# Side-chain replacements in a minibinder against a phage tail protein

Target, phage tail protein: MATTKTLITNGTISFELNTEVAKVEMFRIAQAAGFTGGKTSFMNLLNGKVKATNGFTLVEQVVVDKAVVAKTADKVGMLKDLGHDIHVVEANTETYGTIVTEKGRVQLNPLNNGTFSVMVFPKKGYANDDIVKAAGGEAKSQYVKMGKLSASEVQSLVTDLN

Starting binder: QSITPAELGSRLARRASENFGVPEEALRRAAERAVSLRELQRGLRDAVRREADSPPLAEAIWEFIQDQQENILEQLQ

A model of the two together, with the target as the first chain:
Amino acid sequence: MATTKTLITNGTISFELNTEVAKVEMFRIAQAAGFTGGKTSFMNLLNGKVKATNGFTLVEQVVVDKAVVAKTADKVGMLKDLGHDIHVVEANTETYGTIVTEKGRVQLNPLNNGTFSVMVFPKKGYANDDIVKAAGGEAKSQYVKMGKLSASEVQSLVTDLN
Amino acid sequence: QSITPAELGSRLARRASENFGVPEEALRRAAERAVSLRELQRGLRDAVRREADSPPLAEAIWEFIQDQQENILEQLQ
Repeated sequence: MATTKTLITNGTISFELNTEVAKVEMFRIAQAAGFTGGKTSFMNLLNGKVKATNGFTLVEQVVVDKAVVAKTADKVGMLKDLGHDIHVVEANTETYGTIVTEKGRVQLNPLNNGTFSVMVFPKKGYANDDIVKAAGGEAKSQYVKMGKLSASEVQSLVTDLN
Repeated sequence: QSITPAELGSRLARRASENFGVPEEALRRAAERAVSLRELQRGLRDAVRREADSPPLAEAIWEFIQDQQENILEQLQ
């Protein structure tokens, strides 16, 4: 489940906004963390009267709970083990792959639990309904969402789409 | 694990460009100043509407971006 938190940052110093304490207490926490402005300027940032003060802004972060087993899977390895001349993208700590089949282009998003989140884009000459008939899934406007699949289910999918 | 709206938007911009051919940089510029998920969503949606060849295609790309956001967040779990 994803939640959000708010950081107060000038790009070098960052600290978390704690909305469960009084704003005066938050200001004292901010001063200790390195906020360089006065109380009024800090309050104007918090209440939205200004977007920035003393170089500091509010920035949201999307926070996700890590699985109880926090081991990061070898996502490049997971993709390469599928074969099929898979095209692997690894950039900025994200990893995904694409397998081209007769009926569609299969996009694979490896997950830490060892499965893949999968969608299929029909190739020229095929519609979403052709993919659904061959392999199932949920038709979207321009692709078919397959959901989470094991490696063996991905192999079956590739077979069904050729 | 955490990701900023700007970094999330950067990943979404790349995936939309790769799958639909929309200009990646236009989507990146719309996302780079976002300090909240609301700002990110508004900025990306507006950029997609400007850059896509038609309103139906813009909505399809937006649908894709929402599914890809779910995928990216799930990969962080």

All structures and binding changes here were computed, not measured, with each outcome reflecting how a model rated that variant's predicted interface.

## 1. R15M+E63R+L73Y

With R15M+E63R+L73Y applied, predicted binding fell far below the baseline, the starting binder. The mutant could not be placed reliably. Binder R15 had formed a salt bridge with target E94, E63 had lain against target K140, and L73 had packed on target V62 and V64. Lost charge pairing, repulsion from the lysine or crowding by tyrosine could each have contributed.

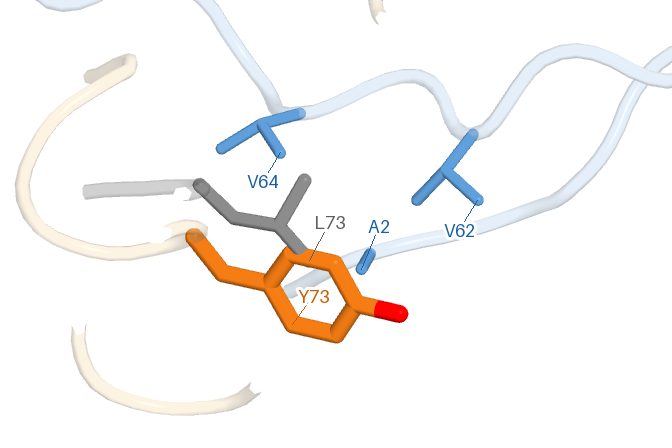
L73Y near target A2, V62 and V64, with the old side chain gray, the new one orange and target residues blue. Throughout, dashed lines are the polar contacts of just the one model drawn; the text goes by what most predictions agree on, which may be fewer bonds.

## 2. S10R+S36T

For binding to the target, S10R+S36T was predicted to be beneficial, and this mutant became the baseline. Position 10, in the binder's first helix, made no lasting contact either way. Loop residue T36 rested against target E60 as serine had, while binder L37 gained packing with target T4. Threonine's branched side chain may have steadied the loop, but neither replacement was tested alone.

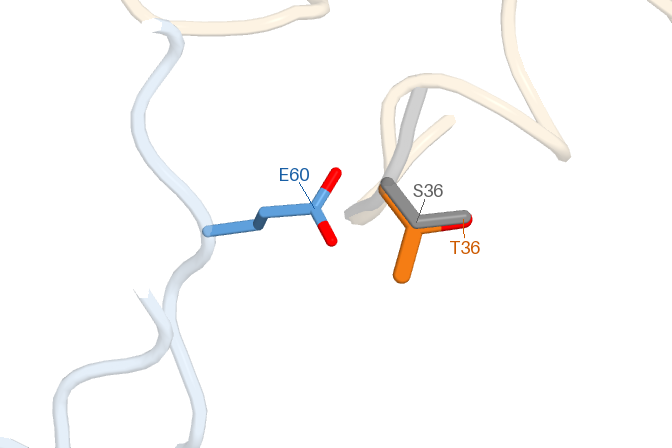
S36T beside target E60.

## 3. N71F+Q75E

Introducing N71F+Q75E sharply lowered predicted affinity, so the baseline stayed. No dependable binding mode emerged. In the binder's fourth helix, N71 had hydrogen-bonded to target S117 and packed against N109, while Q75 had bonded to the backbone of target T95 and P110. Phenylalanine brought a bulky ring to a polar site and glutamate removed a hydrogen-bond donor, leaving two possible causes.

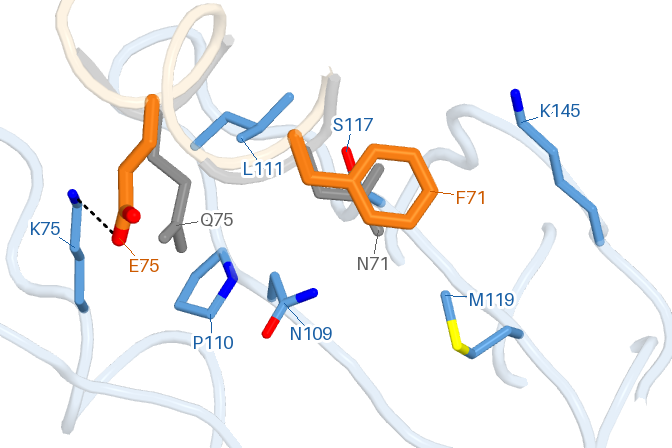
N71F and Q75E among target K75, N109, P110, L111, S117, M119 and K145.

## 4. N19Q+F64W+D67A

Carrying N19Q+F64W+D67A, the mutant was probably a much weaker binder than the baseline, and it was dropped. Its position on the target was uncertain. Binder N19 had hydrogen-bonded to target R105, F64 had sat against target M119, F121 and Y143, and D67 had paired with target K140 and K145. Alanine could not keep those salt bridges, and the two larger side chains may have fitted poorly.

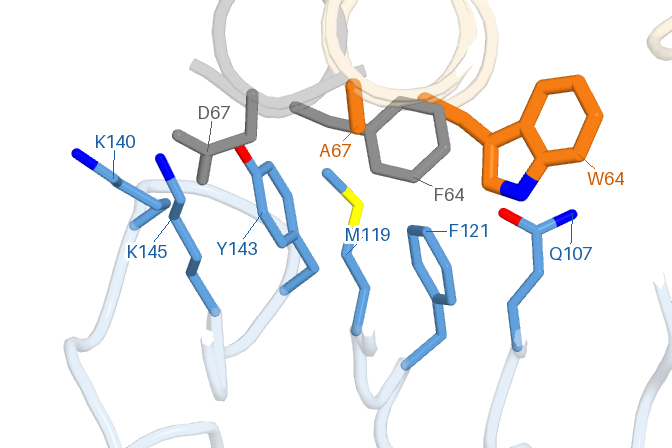
F64W and D67A with target Q107, M119, F121, K140, Y143 and K145.

## 5. I3V+E63H+Q75K

With I3V+E63H+Q75K applied, modelled binding was greatly reduced, and the baseline stood. The complex was too uncertain to interpret. Binder I3 had paired with target V62 through its backbone, which valine could in principle also do. Likelier costs were the loss of E63's carboxylate beside target K140 and S141, or the arrival of a positive charge near target K75.

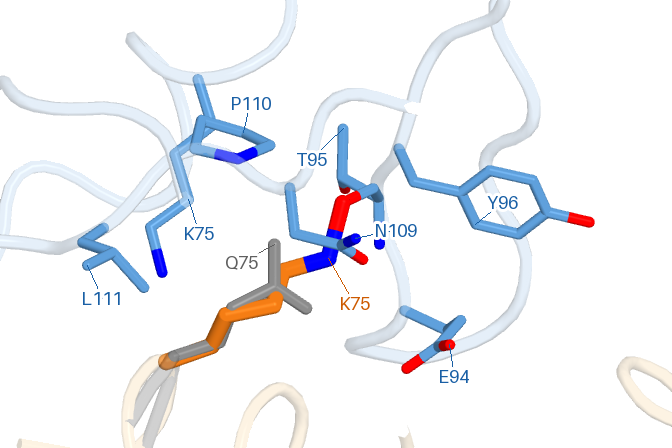
Q75K near target K75, E94, T95, Y96, N109, P110 and L111.

## 6. E7D+E63K+E74G

For predicted binding, E7D+E63K+E74G was very harmful, and none of it was kept. The model found no convincing placement. Binder E7 had held no regular contact, but E63 and E74 had faced target K140 and K148, respectively. Lysine at 63 would put like charges together, while glycine at 74 would remove a salt bridge and could loosen the helix.

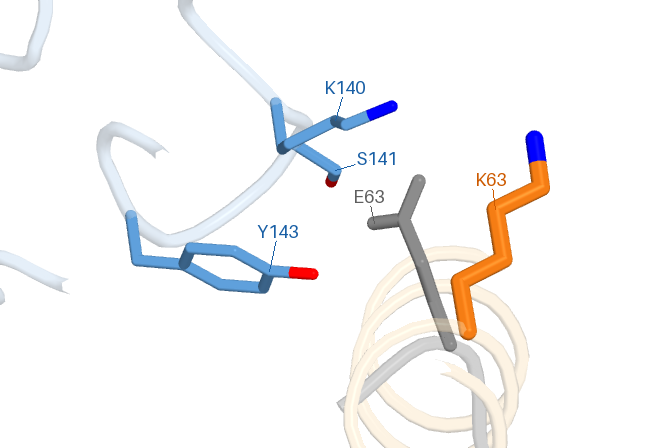
E63K near target K140, S141 and Y143.

## 7. L57M+Q68M+Q75E

Introducing L57M+Q68M+Q75E greatly raised predicted affinity, making this mutant the baseline. All three lay in the binder's fourth helix. M57 only grazed target Q142, where leucine had made no steady contact. M68 gave up glutamine's hydrogen bond to target Q107 and packed against target M119, a suitable nonpolar partner. Binder R15 and N19 now bonded to Q107, although R15 lost its salt bridge with target E94.

E75 traded glutamine's bonds to the target T95 and P110 backbone for packing and a hydrogen bond with target N109, and its own backbone bonded to target K75 and N112. Binder N71 lost its N109 packing and S117 hydrogen bond, now simply resting on S117. No single replacement could be credited, but Q75E's presence here made N71F the likelier problem in mutant 3.

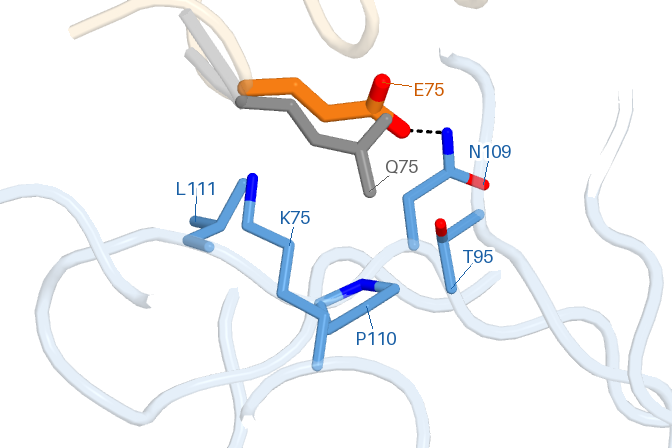
Q75E with target K75, T95, N109, P110 and L111.

## 8. S2N+E74F

Carrying S2N+E74F, the mutant was expected to bind more weakly than the baseline, and it was set aside. On the binder's short strand, S2 had packed against target V63, whereas asparagine only brushed that area. F74 lay against target L111 and K148 but lacked glutamate's salt bridge to K148 and hydrogen bond to S117. The new nonpolar contact apparently did not cover the combined losses.

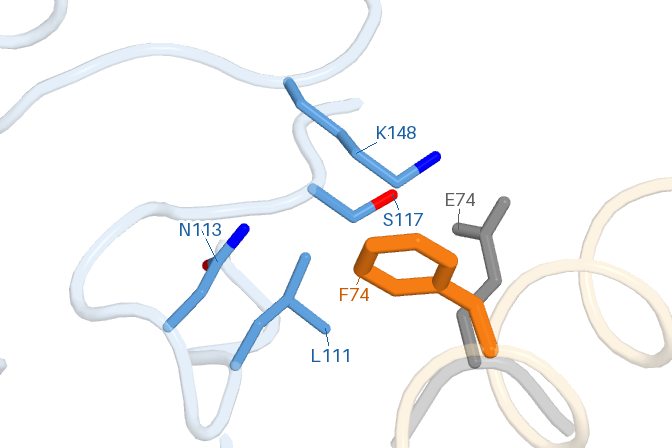
E74F near target L111, N113, S117 and K148.

## 9. E18I

With E18I applied, binding was presumably reduced, and the baseline was retained. In the binder's first helix, E18 had both packed against and hydrogen-bonded to target Y96. Isoleucine made only glancing contact, suggesting that this tyrosine suited a longer side chain with a polar tip. Binder R15 regained its salt bridge with target E94, among other shifts, without rescuing the mutant.

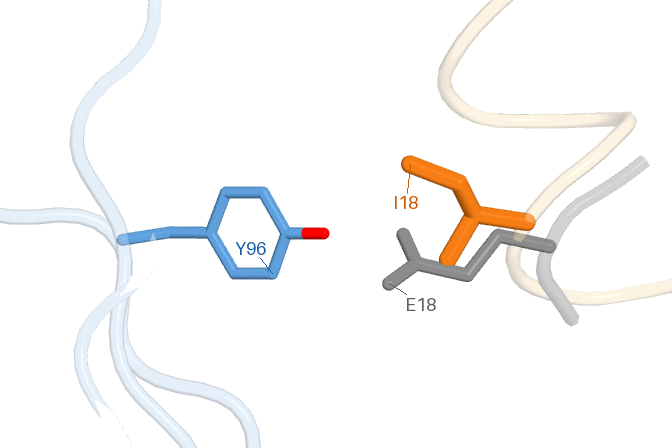
E18I beside target Y96.

## 10. R11I+R15K+L76I

For binding to the target, R11I+R15K+L76I was computed to be severely harmful and was discarded. The binder's location became unclear. Binder R11 had hydrogen-bonded to target T93, R15 had bonded to target Q107 and N109 while lying on Y96, and L76 had touched target V64. Lysine kept the charge at 15 but lacked arginine's flat, multi-donor head, which may have mattered, as may either isoleucine.

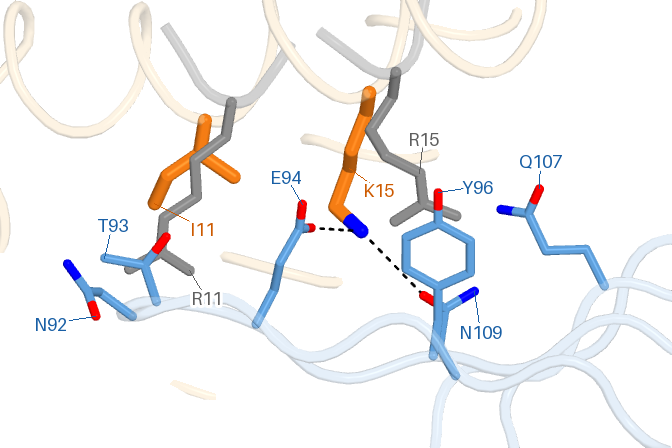
R11I and R15K with target N92, T93, E94, Y96, Q107 and N109.

## 11. E39Y

Introducing E39Y left predicted affinity about the same, so the baseline kept glutamate. In the binder's third helix, a salt bridge with target K51 gave way to tyrosine packing against target G48. Either the bridge contributed little or the ring made up for it.

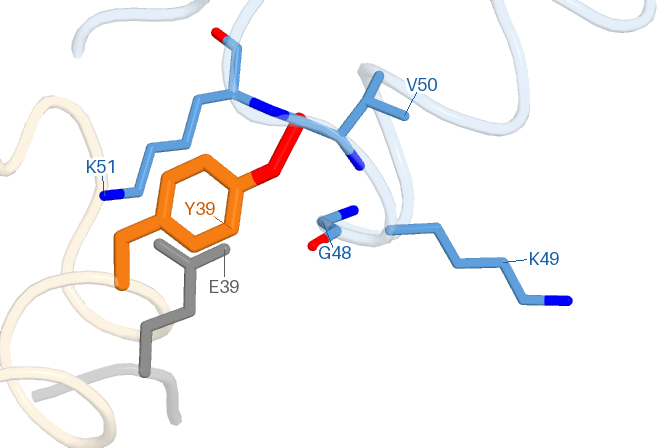
E39Y near target G48, K49, V50 and K51.

## 12. E70L+E75P

Carrying E70L+E75P, the mutant was probably a far weaker binder than the baseline, and it was not kept. Leucine at 70 lost the salt bridge to target K145 and found no stable substitute. Proline at 75 lost the hydrogen bonds to target K75, N109 and N112, only skimming the last. Lacking a backbone NH, proline may also have distorted the helix end, consistent with binder Q77 losing its packing on target V64.

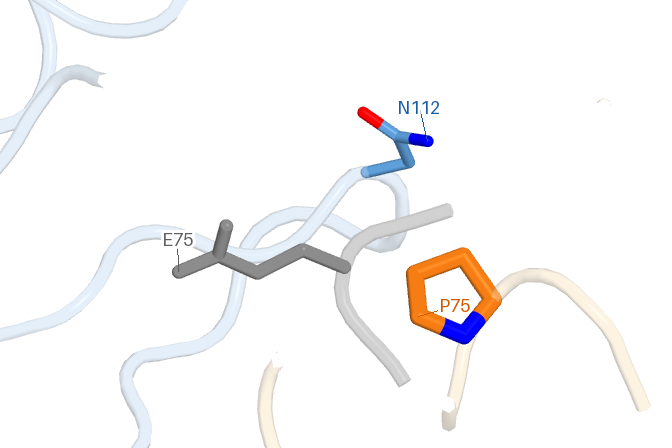
E75P near target N112, with the old binder laid onto the new pose.

## 13. E63W

With E63W applied, predicted binding dropped steeply, and the baseline was unchanged. No trustworthy complex formed in the model. Binder E63 had packed against target K140 and hydrogen-bonded to both the side chain and backbone of target S141. This lone replacement suggested that the loop needed a hydrogen-bond acceptor, ideally an acidic one, which also fitted the poor mutants carrying arginine, histidine or lysine here.

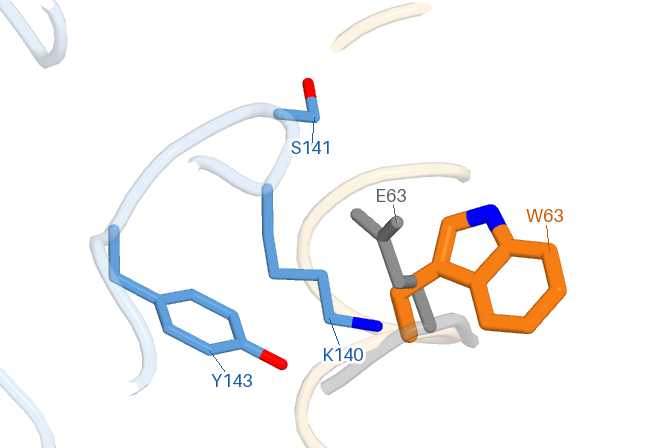
E63W near target K140, S141 and Y143.

## 14. P5L+R15Y+E39K

For modelled binding, P5L+R15Y+E39K was strongly harmful, and the baseline held. The mutant's docking was unresolved. Binder P5 had packed against target E60, and lysine at 39 would face a like charge in target K51. Tyrosine at 15 was unlikely to reproduce arginine's bonds to both target Q107 and N109. Like the earlier R15 replacements, it came with others, so its share remained unknown.

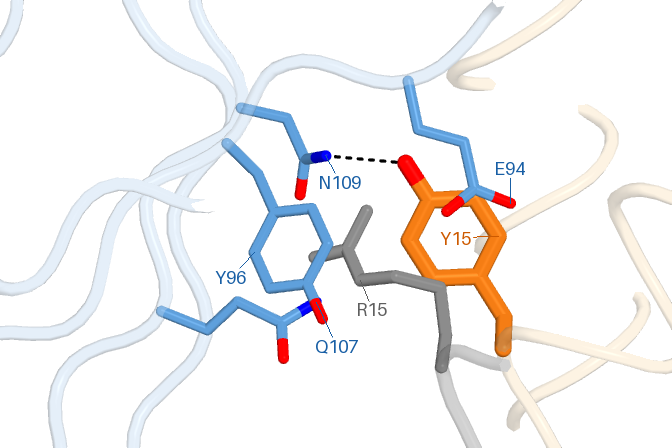
R15Y among target E94, Y96, Q107 and N109.

## 15. D67L+Q77N

Introducing D67L+Q77N lowered expected affinity substantially, and neither replacement was carried forward. The model could not settle the binder on the target. Leucine could not replace binder D67's salt bridges to target K140 and K145 or its hydrogen bond to Y143. That loss, shared with mutant 4, seemed the likelier cause, although shortening the terminal Q77 might have cost packing against target V64.

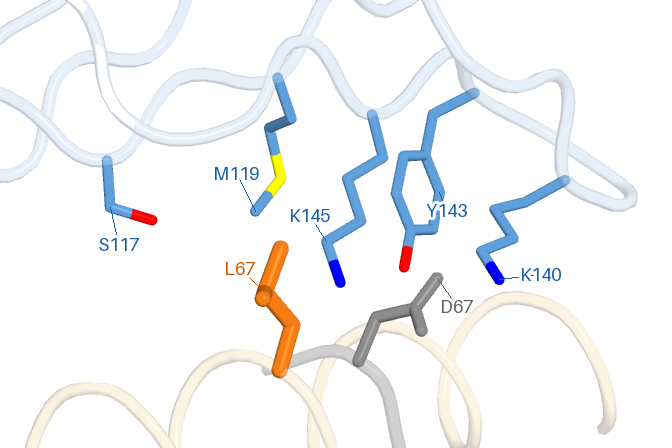
D67L with target S117, M119, K140, Y143 and K145.

## 16. N71T

Carrying N71T, the mutant was probably a stronger binder than the baseline, and it took that place. Asparagine had only rested against target S117, whereas threonine hydrogen-bonded to it and packed against target N109. Binder F64 gained a backbone bond to target Y143, while E75 lost its backbone bond to target K75. A compact side chain with both a hydroxyl and a methyl seemed to suit this site, in keeping with the suspected crowding by phenylalanine.

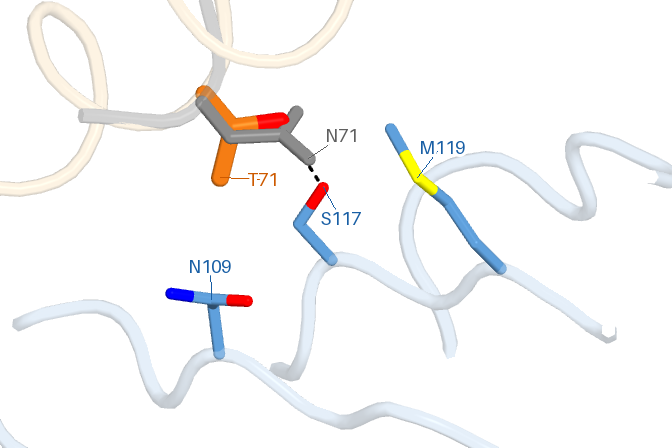
N71T with target N109, S117 and M119.

## 17. E63W

With E63W applied to the new baseline, predicted binding was again greatly reduced, and glutamate stayed. This time the contacts could be read: tryptophan made only faint contact with target Y143, and glutamate's interactions with target K140 and S141 were gone. The large ring apparently offered nothing to replace that polar network.

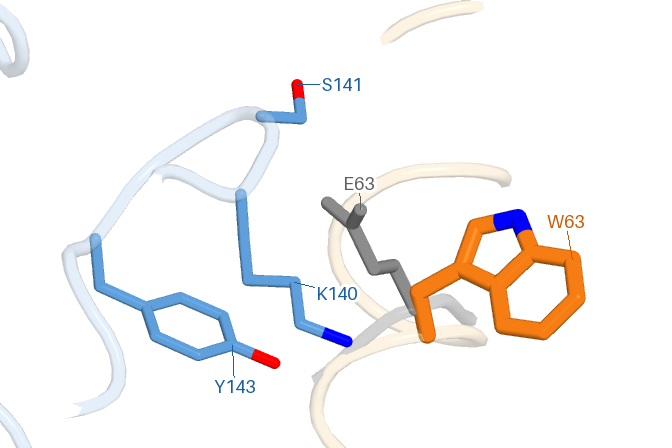
E63W in the T71 binder, near target K140, S141 and Y143.

## The best design and what the target wants

The best design was mutant 16, carrying S10R+S36T+L57M+Q68M+N71T+Q75E. It was predicted to bind far better than the starting binder, with a confidently modelled interface.

Final binder: QSITPAELGRRLARRASENFGVPEEALRRAAERAVTLRELQRGLRDAVRREADSPPMAEAIWEFIQDMQETILEELQ

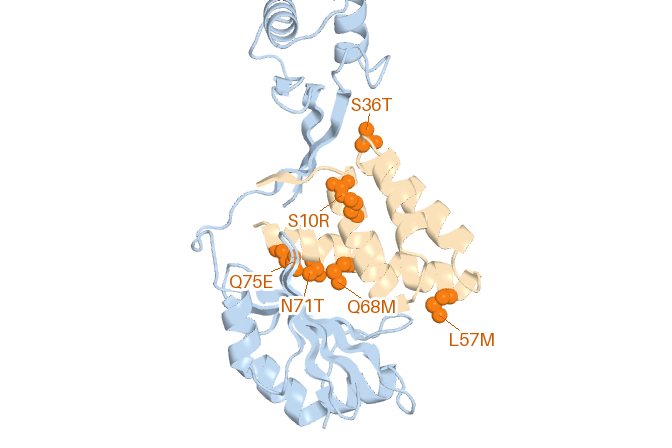
The final complex, with the target pale blue, the binder pale orange and side chains differing from the start as orange spheres.

The predictions favored acidic side chains along the binder's fourth helix, with E63, D67 and E70 facing target K140, S141, Y143 and K145. Only E63 was tested alone among these. Beside them, the best design placed nonpolar F64 and M68 against the target's patch around M119. Position 71 favored a small, polar threonine between target N109 and S117, and E75 also bonded to N109.

On the first helix, the predictions favored glutamate at 18 for target Y96, and retained the hydrogen-bond donors R11, R15 and N19 for target T93, R105, Q107 and N109. Binder Q1, I3, V35 and L37 held the target's E60–V64 strand through backbone bonds, supported by packing from L37 and L73. Position 39 tolerated tyrosine.

The predictions argued most directly against tryptophan at 63 and isoleucine at 18. Evidence from combined replacements also discouraged positive charge facing the target's lysines, removing the acid at 67, 70 or 74, replacing R15, a bulky ring at 71 and proline at 75.